Interviewer: The target is a TIR domain-containing protein from Acinetobacter, possibly just one domain of it.

Target sequence: MSNLNVFLSYCHEDEQFKLKLLKYLKPVLKGFNASLWHDGNILTGQSLEDSIQEALEQSTIFICLISSDYLASDYCIDKELEYALDKQKIGKANIFPVVLRKCNWTHTIFYDLKCQPKDAKPVIKWDDEDDVYTEISDELAKVLKSLTSNNIKKK

Starting minibinder: MEVFEIRGNEVYARVRRNPRTGEAKVVVVIGNERYIKRFRYPIPPGYTPGEAAEAQLRYVLENIEEYEAEAARRHEEDRARRRRRRRHQ

Predicted complex (target, then binder):
């Protein structure tokens, strides 16, 4: 079965942003029959490394929640992002970067990518929480739609 | 560096520097609908990293069937290992 599989990469310091974002993503993911993976999906007793690797291999969209803590995380950068970048380079995944808080992301590979929210304005700088998370979820829907169309063409 | 499509695989090369040791290596990436596998190579003496990446990419493309087979083998080994671990809940 060809699935839209979303991998959510974030550092633990940003858990509250992740929780808020997921409330808005849920309807979009359901509408596209897309699955979401994040570290909360790991069952007690499962190998963390194997679970993450399997999810990365299956992912078609890689959402990363960018903050100073994320950029400083060797695990998120070296293990998760680097793999996703290789997938994107060969056309097998799309990276969906979301700038949460002010940080030096412009000195990273993210400078060459279109980042969310609009104009890469950090999430915490928006006046209305509903506005920013709705905008992010609308942009994800566009990516999911594009991937559905591309899968049909490749058949 | 440019991505090449051959036999249903996407292939490209990049340079990666180990942040802990400073050692640079060439990484050749082979991907398809089932997996991505990465092959790592030291940079030979006398080569710039870019020259080494280009040379290694050319070699892999010229011998793609051998690399395709090795990538598939690694993928199946990884899947088998993960299945054994799940059985030992």
């Amino acid at each position: 079965m060809s699935n839209l599989n979303v991998f959510l990469s974030y550092c633990h310091e940003d858990e509250q942003f992740k929780l808020k974002l997921l409330k808005y993503l849920k309807p979009v993911l359901k509408g596209f029959n897309a699955s979401l993976w994040h570290d909360g999906n790991i069952l007690t007793g499962q190998s963390l490394e194997d679970s993450i690797q399997e999810a990365l291999e299956q992912s078609t969209i890689f959402i990363c929640l960018i903050s100073s803590d994320y950029l400083a995380s060797d695990y998120c950068i070296d293990k998760e992002l680097e793999y996703a970048l290789d997938k994107q380079k060969i056309g097998k995944a799309n990276i969906f970067p979301v700038v949460l808080r002010k940080c030096n992301w412009t000195h990273t590979i993210f400078y060459d990518l279109k980042c969310q929210p609009k104009d890469a304005k950090p999430v915490i700088k928006w006046d209305d929480e509903d506005d920013v998370y709705t905008e992010i979820s609308d942009e994800l829907a566009k990516v999911l739609k594009s991937l559905t169309s591309n899968n049909i063409k490749k058949k | 560096m440019e991505v090449f499509e051959i036999r249903g695989n996407e292939v490209y090369a990049r340079v990666r520097r180990n942040p802990r040791t400073g050692e640079a290596k060439v990484v050749v990436v082979i991907g398809n609908e089932r997996y991505i596998k990465r092959f790592r190579y030291p940079i030979p003496p006398g080569y710039t990293p870019g020259e080494a990446a280009e040379a290694q990419l050319r070699y892999v493309l010229e011998n793609i069937e051998e690399y395709e087979a090795e990538a598939a083998r690694r993928h199946e080994e990884d899947r088998a290992r993960r299945r054994r671990r799940r059985r030992h809940q």

Designer: Every structure and binding change here is a computer prediction, not a measurement.

Interviewer: In the binder, loop residue Glu33 forms a salt bridge with target Lys92, and strand residue Ile36 rests against target Tyr83, Asp86, Lys87 and Ile90. Does p.Glu33Tyr + p.Ile36Gln cost us anything in binding?

Designer: Yes, predicted binding falls sharply, and no reliable bound arrangement emerges. Tyrosine removes the charge facing the lysine, while glutamine puts a polar group on a largely greasy patch. Either could be responsible.

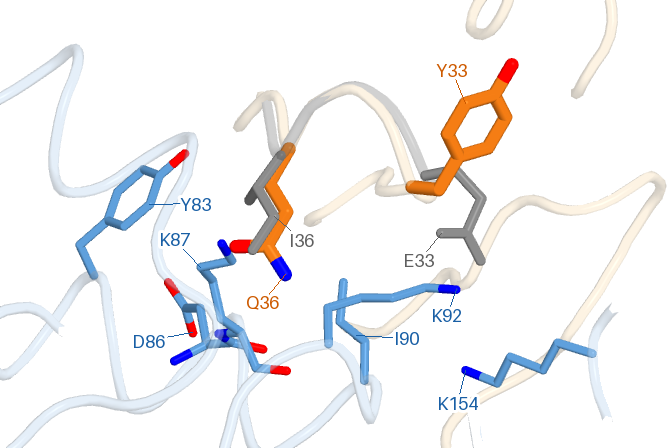
The edits p.Glu33Tyr + p.Ile36Gln are overlaid on the earlier pose near target Tyr83, Ile90 and Lys92, with old side chains gray, new ones orange and target residues blue. Only one of the repeated predictions is pictured each time, with dashes for its possible hydrogen bonds; the description keeps to bonds found in a majority of the models.

Interviewer: Binder Arg16, on a strand, pairs with target Asp78 and Glu82. Statement: p.Arg16Ala + p.Ile36Gln would impair recognition of the target. True?

Designer: True, predicted recognition suffers badly, again without a trustworthy pose. Alanine cannot reach those acids. Gln36 features in both setbacks, which makes it suspect without isolating it.

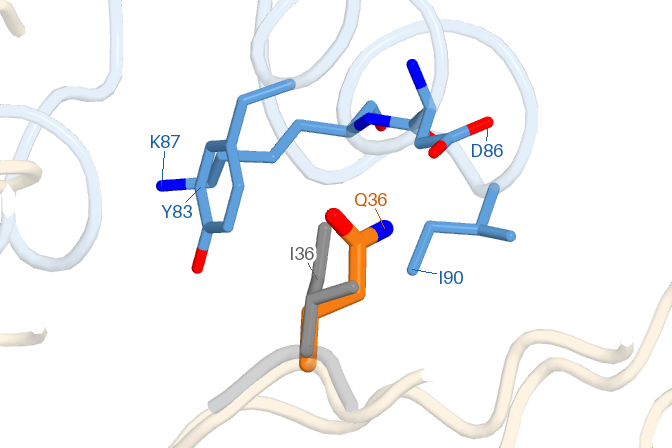
The edit p.Ile36Gln is overlaid on the earlier pose beside target Tyr83, Asp86, Lys87 and Ile90.

Interviewer: On the binder's helix, Arg82 touches target Asp50 and pairs with Glu57, while Arg86 pairs with target Glu54. I'm tempted to drop p.Arg82Tyr + p.Arg86Leu from the panel. Would that mean missing a better binder?

Designer: No, drop it; expected binding declines steeply. Its placement is uncertain, but neutral side chains probably sacrifice the attraction to this acidic target helix.

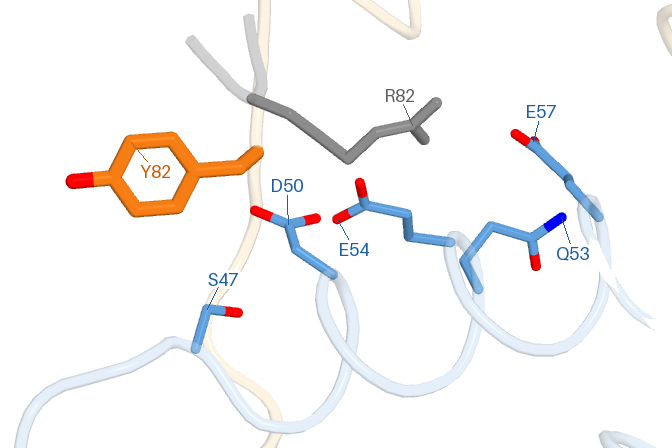
The edit p.Arg82Tyr is overlaid on the earlier pose near target Asp50, Glu54 and Glu57.

Interviewer: Binder Tyr12, on a strand, hydrogen-bonds to target Asp86 and lies against it, Lys89 and Ile90. Pro19, in a binder loop, makes no lasting contact. Is there a binding cost to p.Tyr12Phe + p.Pro19Arg?

Designer: No, it gains predicted binding and becomes the current lead. Phe12 keeps the packing without the hydrogen bond. Arg19 forms a salt bridge with target Asp74, hydrogen-bonds to the Leu71 backbone and leans on Ile77. That added foothold plausibly explains the gain, though both edits arrive together.

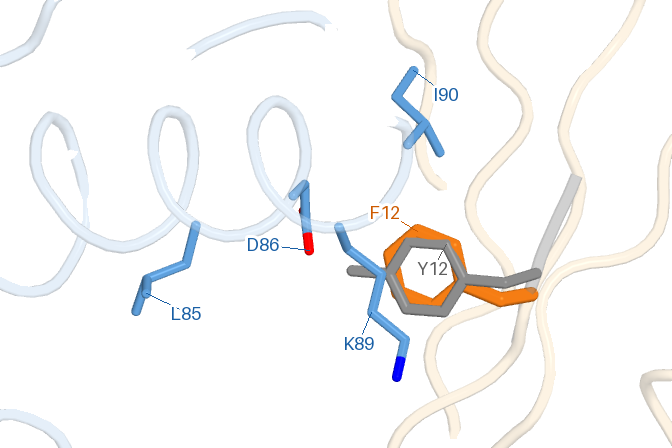
The edit p.Tyr12Phe is shown beside target Asp86, Lys89 and Ile90.

Interviewer: In the current lead, loop residue Arg20 also pairs with target Asp74, and Glu33 still pairs with target Lys92. Would p.Arg20Lys + p.Glu33Gln impair recognition?

Designer: Yes, severely in the prediction, and the complex has no dependable pose. Lysine keeps the charge but lacks arginine's broad hydrogen-bonding head, and glutamine is neutral, so either pairing might weaken.

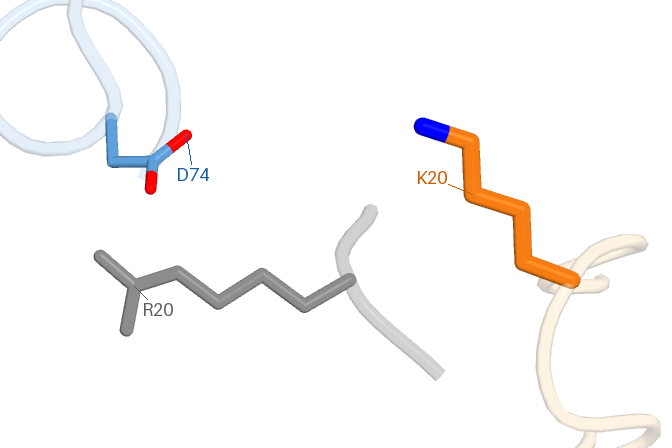
The edit p.Arg20Lys is overlaid on the earlier pose near target Asp74.

Interviewer: Binder Glu10, on a strand, touches target Ile90, and Arg82 sits among target Asp50, Glu54 and Glu57. Would skipping p.Glu10Asp + p.Arg82Glu mean missing a better binder?

Designer: No, modelled binding is much weaker. Asp10 still touches Ile90, but the binder's Glu82 now sits near target Glu54, and binder Arg81 loses its bridge to Asp50. Repulsion between acids is the likely problem.

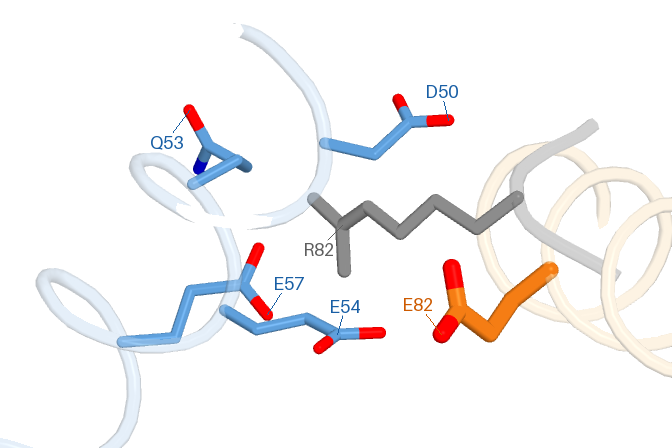
The edit p.Arg82Glu is shown with target Asp50, Gln53, Glu54 and Glu57.

Interviewer: The binder's terminal Gln89 hydrogen-bonds to the backbone of target Gly45 and touches Gln46. Does p.Glu33Gln + p.Gln89Asn, which also alters the partner of target Lys92, cost us binding?

Designer: Yes, much of the predicted binding is lost, leaving no credible pose. Asparagine may be too short, but every design replacing Glu33 has fared badly, so the missing charge is also a candidate.

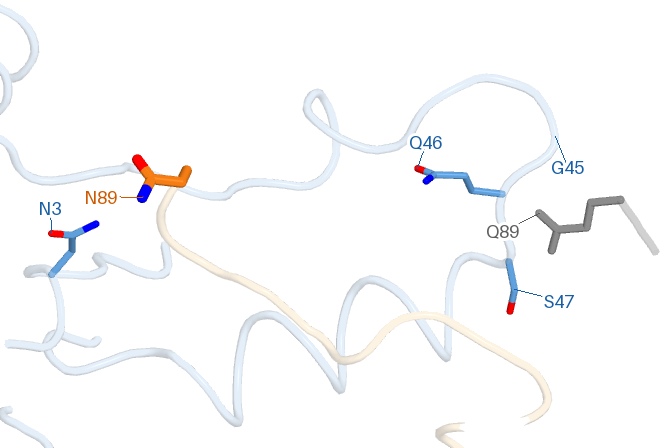
The edit p.Gln89Asn is overlaid on the earlier pose near target Gly45, Gln46 and Ser47.

Interviewer: Binder Arg19 holds target Leu71, Asp74 and Ile77, and helix residue Arg85 pairs with target Asp50. Statement: p.Arg19Tyr + p.Arg85Lys would impair recognition. True?

Designer: True, predicted recognition declines. Tyr19 finds no stable partner, and Lys85 only grazes target Ser47 and Asp50. Arginine's reach and charged head seem useful at one or both sites.

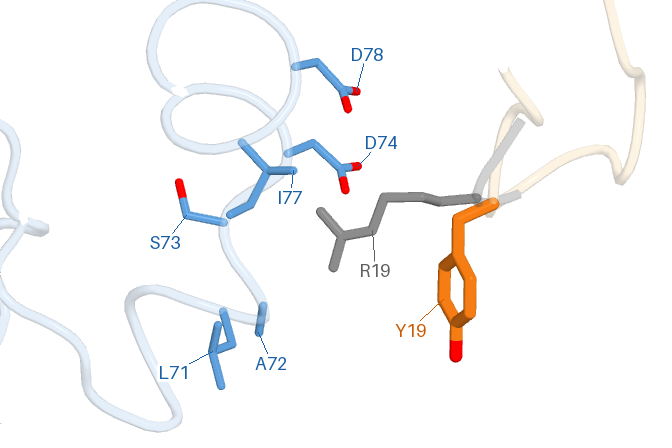
The edit p.Arg19Tyr is shown near target Leu71, Asp74, Ile77 and Asp78.

Interviewer: Binder Phe12 covers target Asp86, Lys89 and Ile90, while Arg16 bridges target Asp78 and Glu82. If I discard p.Phe12Leu + p.Arg16Lys, do I miss a better binder?

Designer: No, computed binding drops heavily. Leu12 touches only Lys89, and Lys16 keeps only Glu82. Binder Arg19 picks up Asp78 but releases the Leu71 backbone, and binder Met1 and Arg81 lose their bonds to Lys89 and Asp50. The smaller side chains may let the whole interface shift.

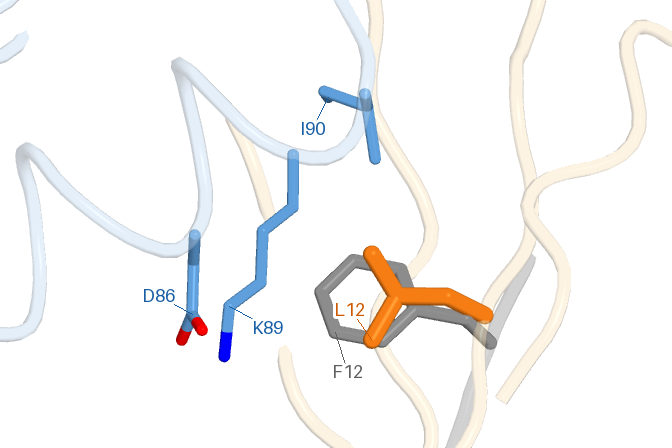
The edit p.Phe12Leu is shown against target Asp86, Lys89 and Ile90.

Interviewer: Binder Phe4, on the first strand, has no regular target contact, and Ile36 occupies the patch around target Tyr83 and Ile90. Do we lose binding with p.Phe4Gln + p.Ile36Leu?

Designer: No, predicted binding improves, and both edits join the current lead. Gln4 makes no lasting contact either, while Leu36 touches the same residues as isoleucine. Leucine may fit better, but the contacts don't explain the gain, especially as binder Asp78 now approaches the like-charged target Glu57.

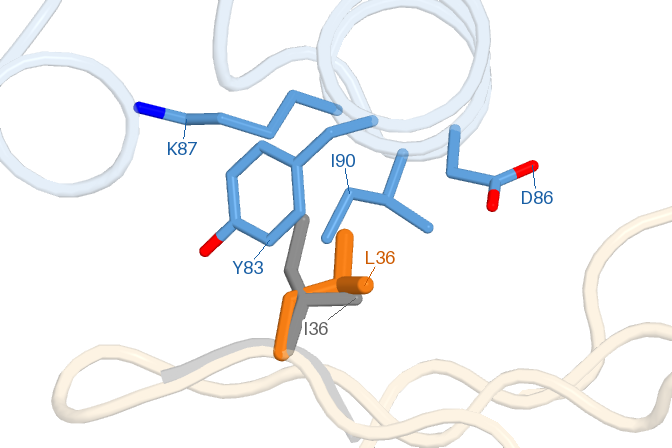
The edit p.Ile36Leu is shown with target Tyr83, Asp86, Lys87 and Ile90.

Interviewer: Binder Arg14, on a strand, pairs with target Asp86, and binder Arg86 with target Glu54. I put it to you that p.Arg14Asn + p.Arg86Asn would impair recognition. True?

Designer: True, the prediction is far poorer. Asn14 keeps a hydrogen bond to Asp86, and Asn86 merely brushes target Gln46. Binder Arg16 and Arg85 switch to the vacated acids but abandon target Asp78 and Asp50, which suggests there is too little positive charge to go around.

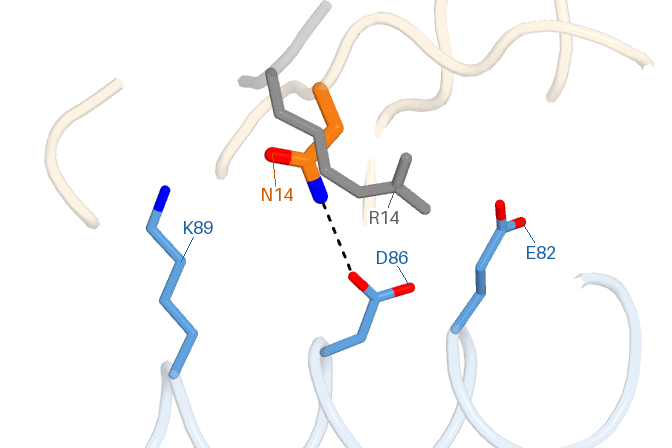
The edit p.Arg14Asn is shown near target Glu82, Asp86 and Lys89.

Interviewer: Take p.Glu10Asp + p.Arg14Ala, changing binder residues that touch target Ile90 and Asp86, respectively. Would leaving it out lose us a better binder?

Designer: No, expected binding declines. Asp10 stays on Ile90, but Ala14 loses hold of the target. Binder Arg16 again trades Asp78 for Asp86, and binder Arg38 gains target Glu82, apparently an incomplete repair.

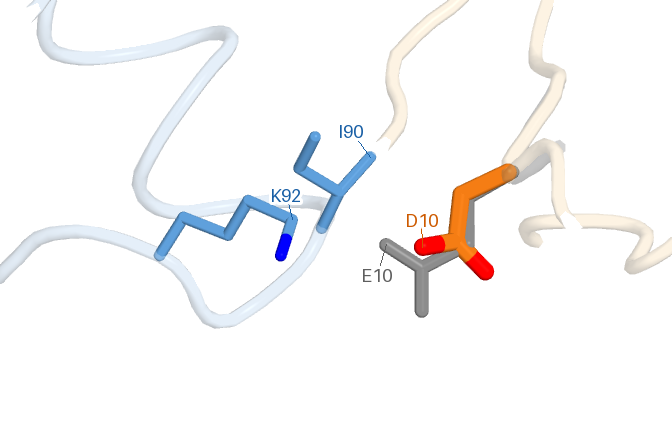
The edit p.Glu10Asp is shown beside target Ile90 and Lys92.

Interviewer: Binder Glu10 rests on target Ile90, while helix residue Arg79 has no consistent partner. Does p.Glu10Gln + p.Arg79Met cost us anything?

Designer: No, it gains modelled binding and becomes the current lead. Gln10 stays on Ile90, and Met79 just skims target Glu57. Binder Arg14 adds a bridge to target Glu82, and binder Arg82 adds one to Asp50. The benefit may be indirect, and neither edit can claim it alone.

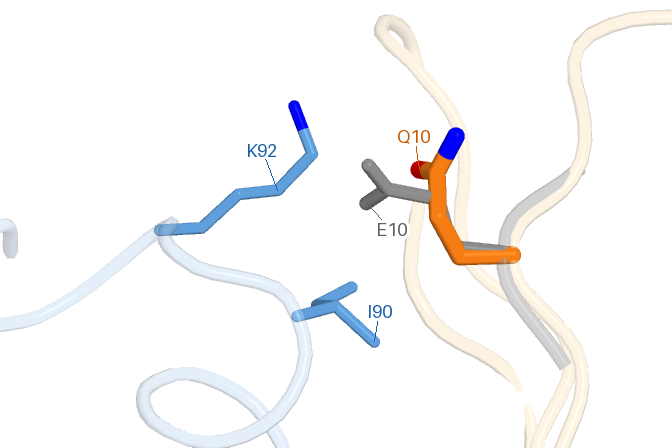
The edit p.Glu10Gln is shown next to target Ile90 and Lys92.

Interviewer: On the binder's helix, Arg81 pairs with target Asp50, and Arg82 with Asp50 and Glu57. Statement: p.Arg81His + p.Arg82Glu would impair recognition. True?

Designer: True, predicted recognition is greatly impaired. His81 offers Asp50 a hydrogen bond in place of a salt bridge, and the new glutamate faces target Glu54. An attractive stretch has probably turned partly repulsive.

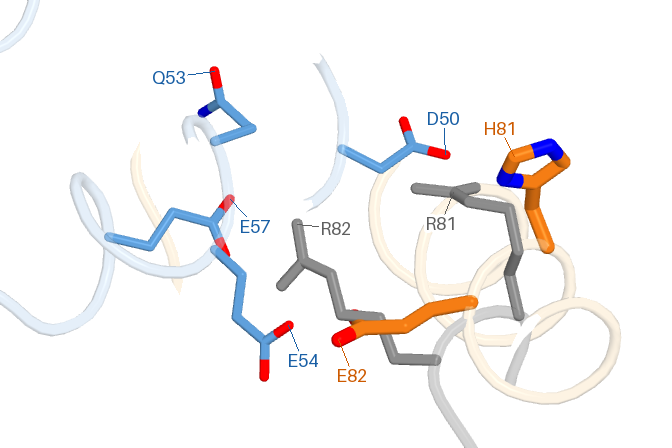
The edits p.Arg81His + p.Arg82Glu are shown with target Asp50, Glu54 and Glu57.

Interviewer: Binder Phe12 and Leu36 both lie against target Asp86 and Ile90, with Phe12 also on Lys89 and Leu36 on Tyr83 and Lys87. I'm tempted to drop p.Phe12Lys + p.Leu36Met. Would I miss a better binder?

Designer: No, computed binding falls a long way, and the pose is unresolved. Lysine would replace a ring with a positive charge near target Lys89, while flexible methionine may fit less snugly than leucine.

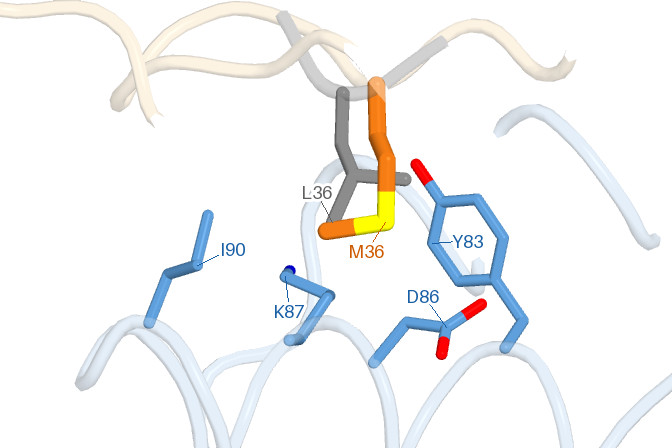
The edit p.Leu36Met is overlaid on the earlier pose near target Tyr83, Asp86, Lys87 and Ile90.

Interviewer: Binder Arg38, on a strand, touches target Tyr83 and pairs with Asp86. Binder Gln89 now only brushes target Gln46. Does p.Arg38Gln + p.Gln89Ser cost us binding?

Designer: No cost; predicted binding holds about level, so the current lead stays. Gln38 hydrogen-bonds to Asp86, Ser89 has no steady partner, and binder Arg40 gains a bridge to target Glu82, perhaps compensating.

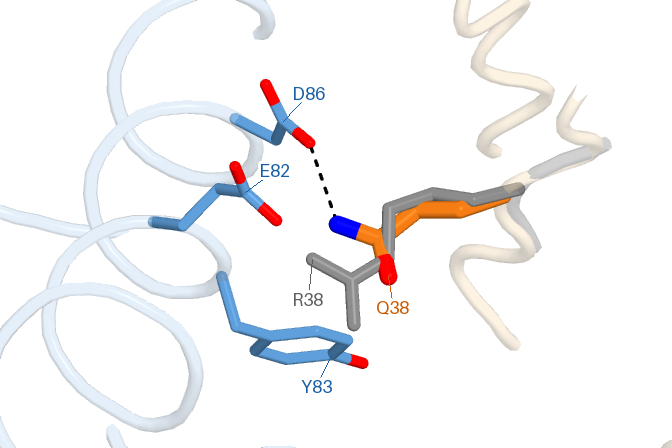
The edit p.Arg38Gln is shown near target Glu82, Tyr83 and Asp86.

Interviewer: Binder Arg82 spans target Asp50, Glu54 and Glu57, and Gln89 lightly touches target Gln46. Would p.Arg82Glu + p.Gln89Asp impair recognition?

Designer: Yes, the predicted loss is large. Binder Glu82 presses against target Glu54, and Asp89 makes no lasting contact, although binder Lys37 gains a bridge to Glu57. Every design with this charge reversal fares much worse, consistent with repulsion, though it never appears alone.

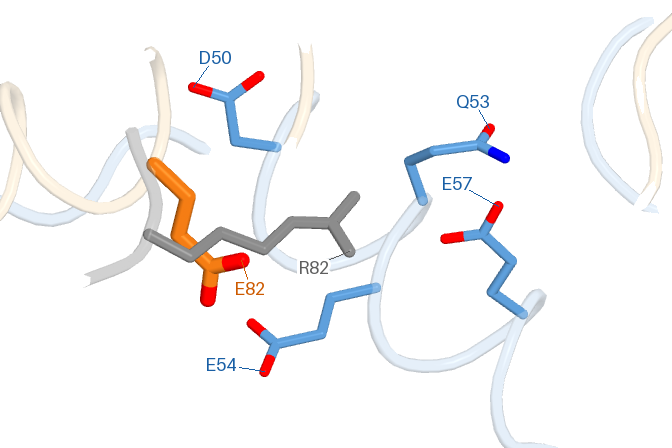
The edit p.Arg82Glu is shown amid target Asp50, Gln53, Glu54 and Glu57.

Interviewer: Which design comes out best overall?

Designer: The one carrying p.Phe4Gln + p.Glu10Gln + p.Tyr12Phe + p.Pro19Arg + p.Ile36Leu + p.Arg79Met. It is predicted to bind far better than the start, with a confidently modelled interface.

Final sequence: MEVQEIRGNQVFARVRRNRRTGEAKVVVVIGNERYLKRFRYPIPPGYTPGEAAEAQLRYVLENIEEYEAEAARRHEEDMARRRRRRRHQ

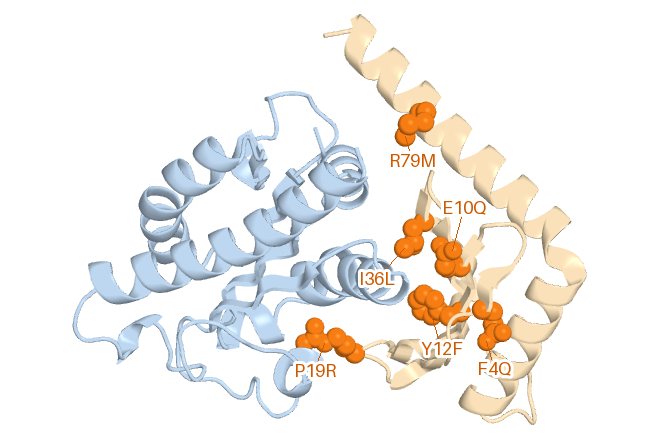
The whole final complex is shown with the target pale blue, the binder pale orange and side chains that differ from the start as orange spheres.

Interviewer: What does this target want from a binder?

Designer: The predictions favor arginines facing its acidic surfaces. Binder Arg14, Arg16 and Arg19 cover target Asp74, Asp78, Glu82 and Asp86, while binder Arg81, Arg82, Arg85 and Arg86 meet target Asp50, Glu54 and Glu57. Around target Tyr83, Lys89 and Ile90, they favor an aromatic ring at binder position 12 and a branched hydrophobic residue at 36, with glutamine fitting at 10. Binder positions 38 and 89 tolerate small or neutral polar replacements.

They argue against an acid at binder position 82, polar replacements at 12 or 36, and shortening or neutralizing those key arginines, even to lysine. Keeping binder Glu33 also looks prudent, although its bridge to target Lys92 is not among the final contacts. Because the edits come in pairs, each single-position preference remains an inference.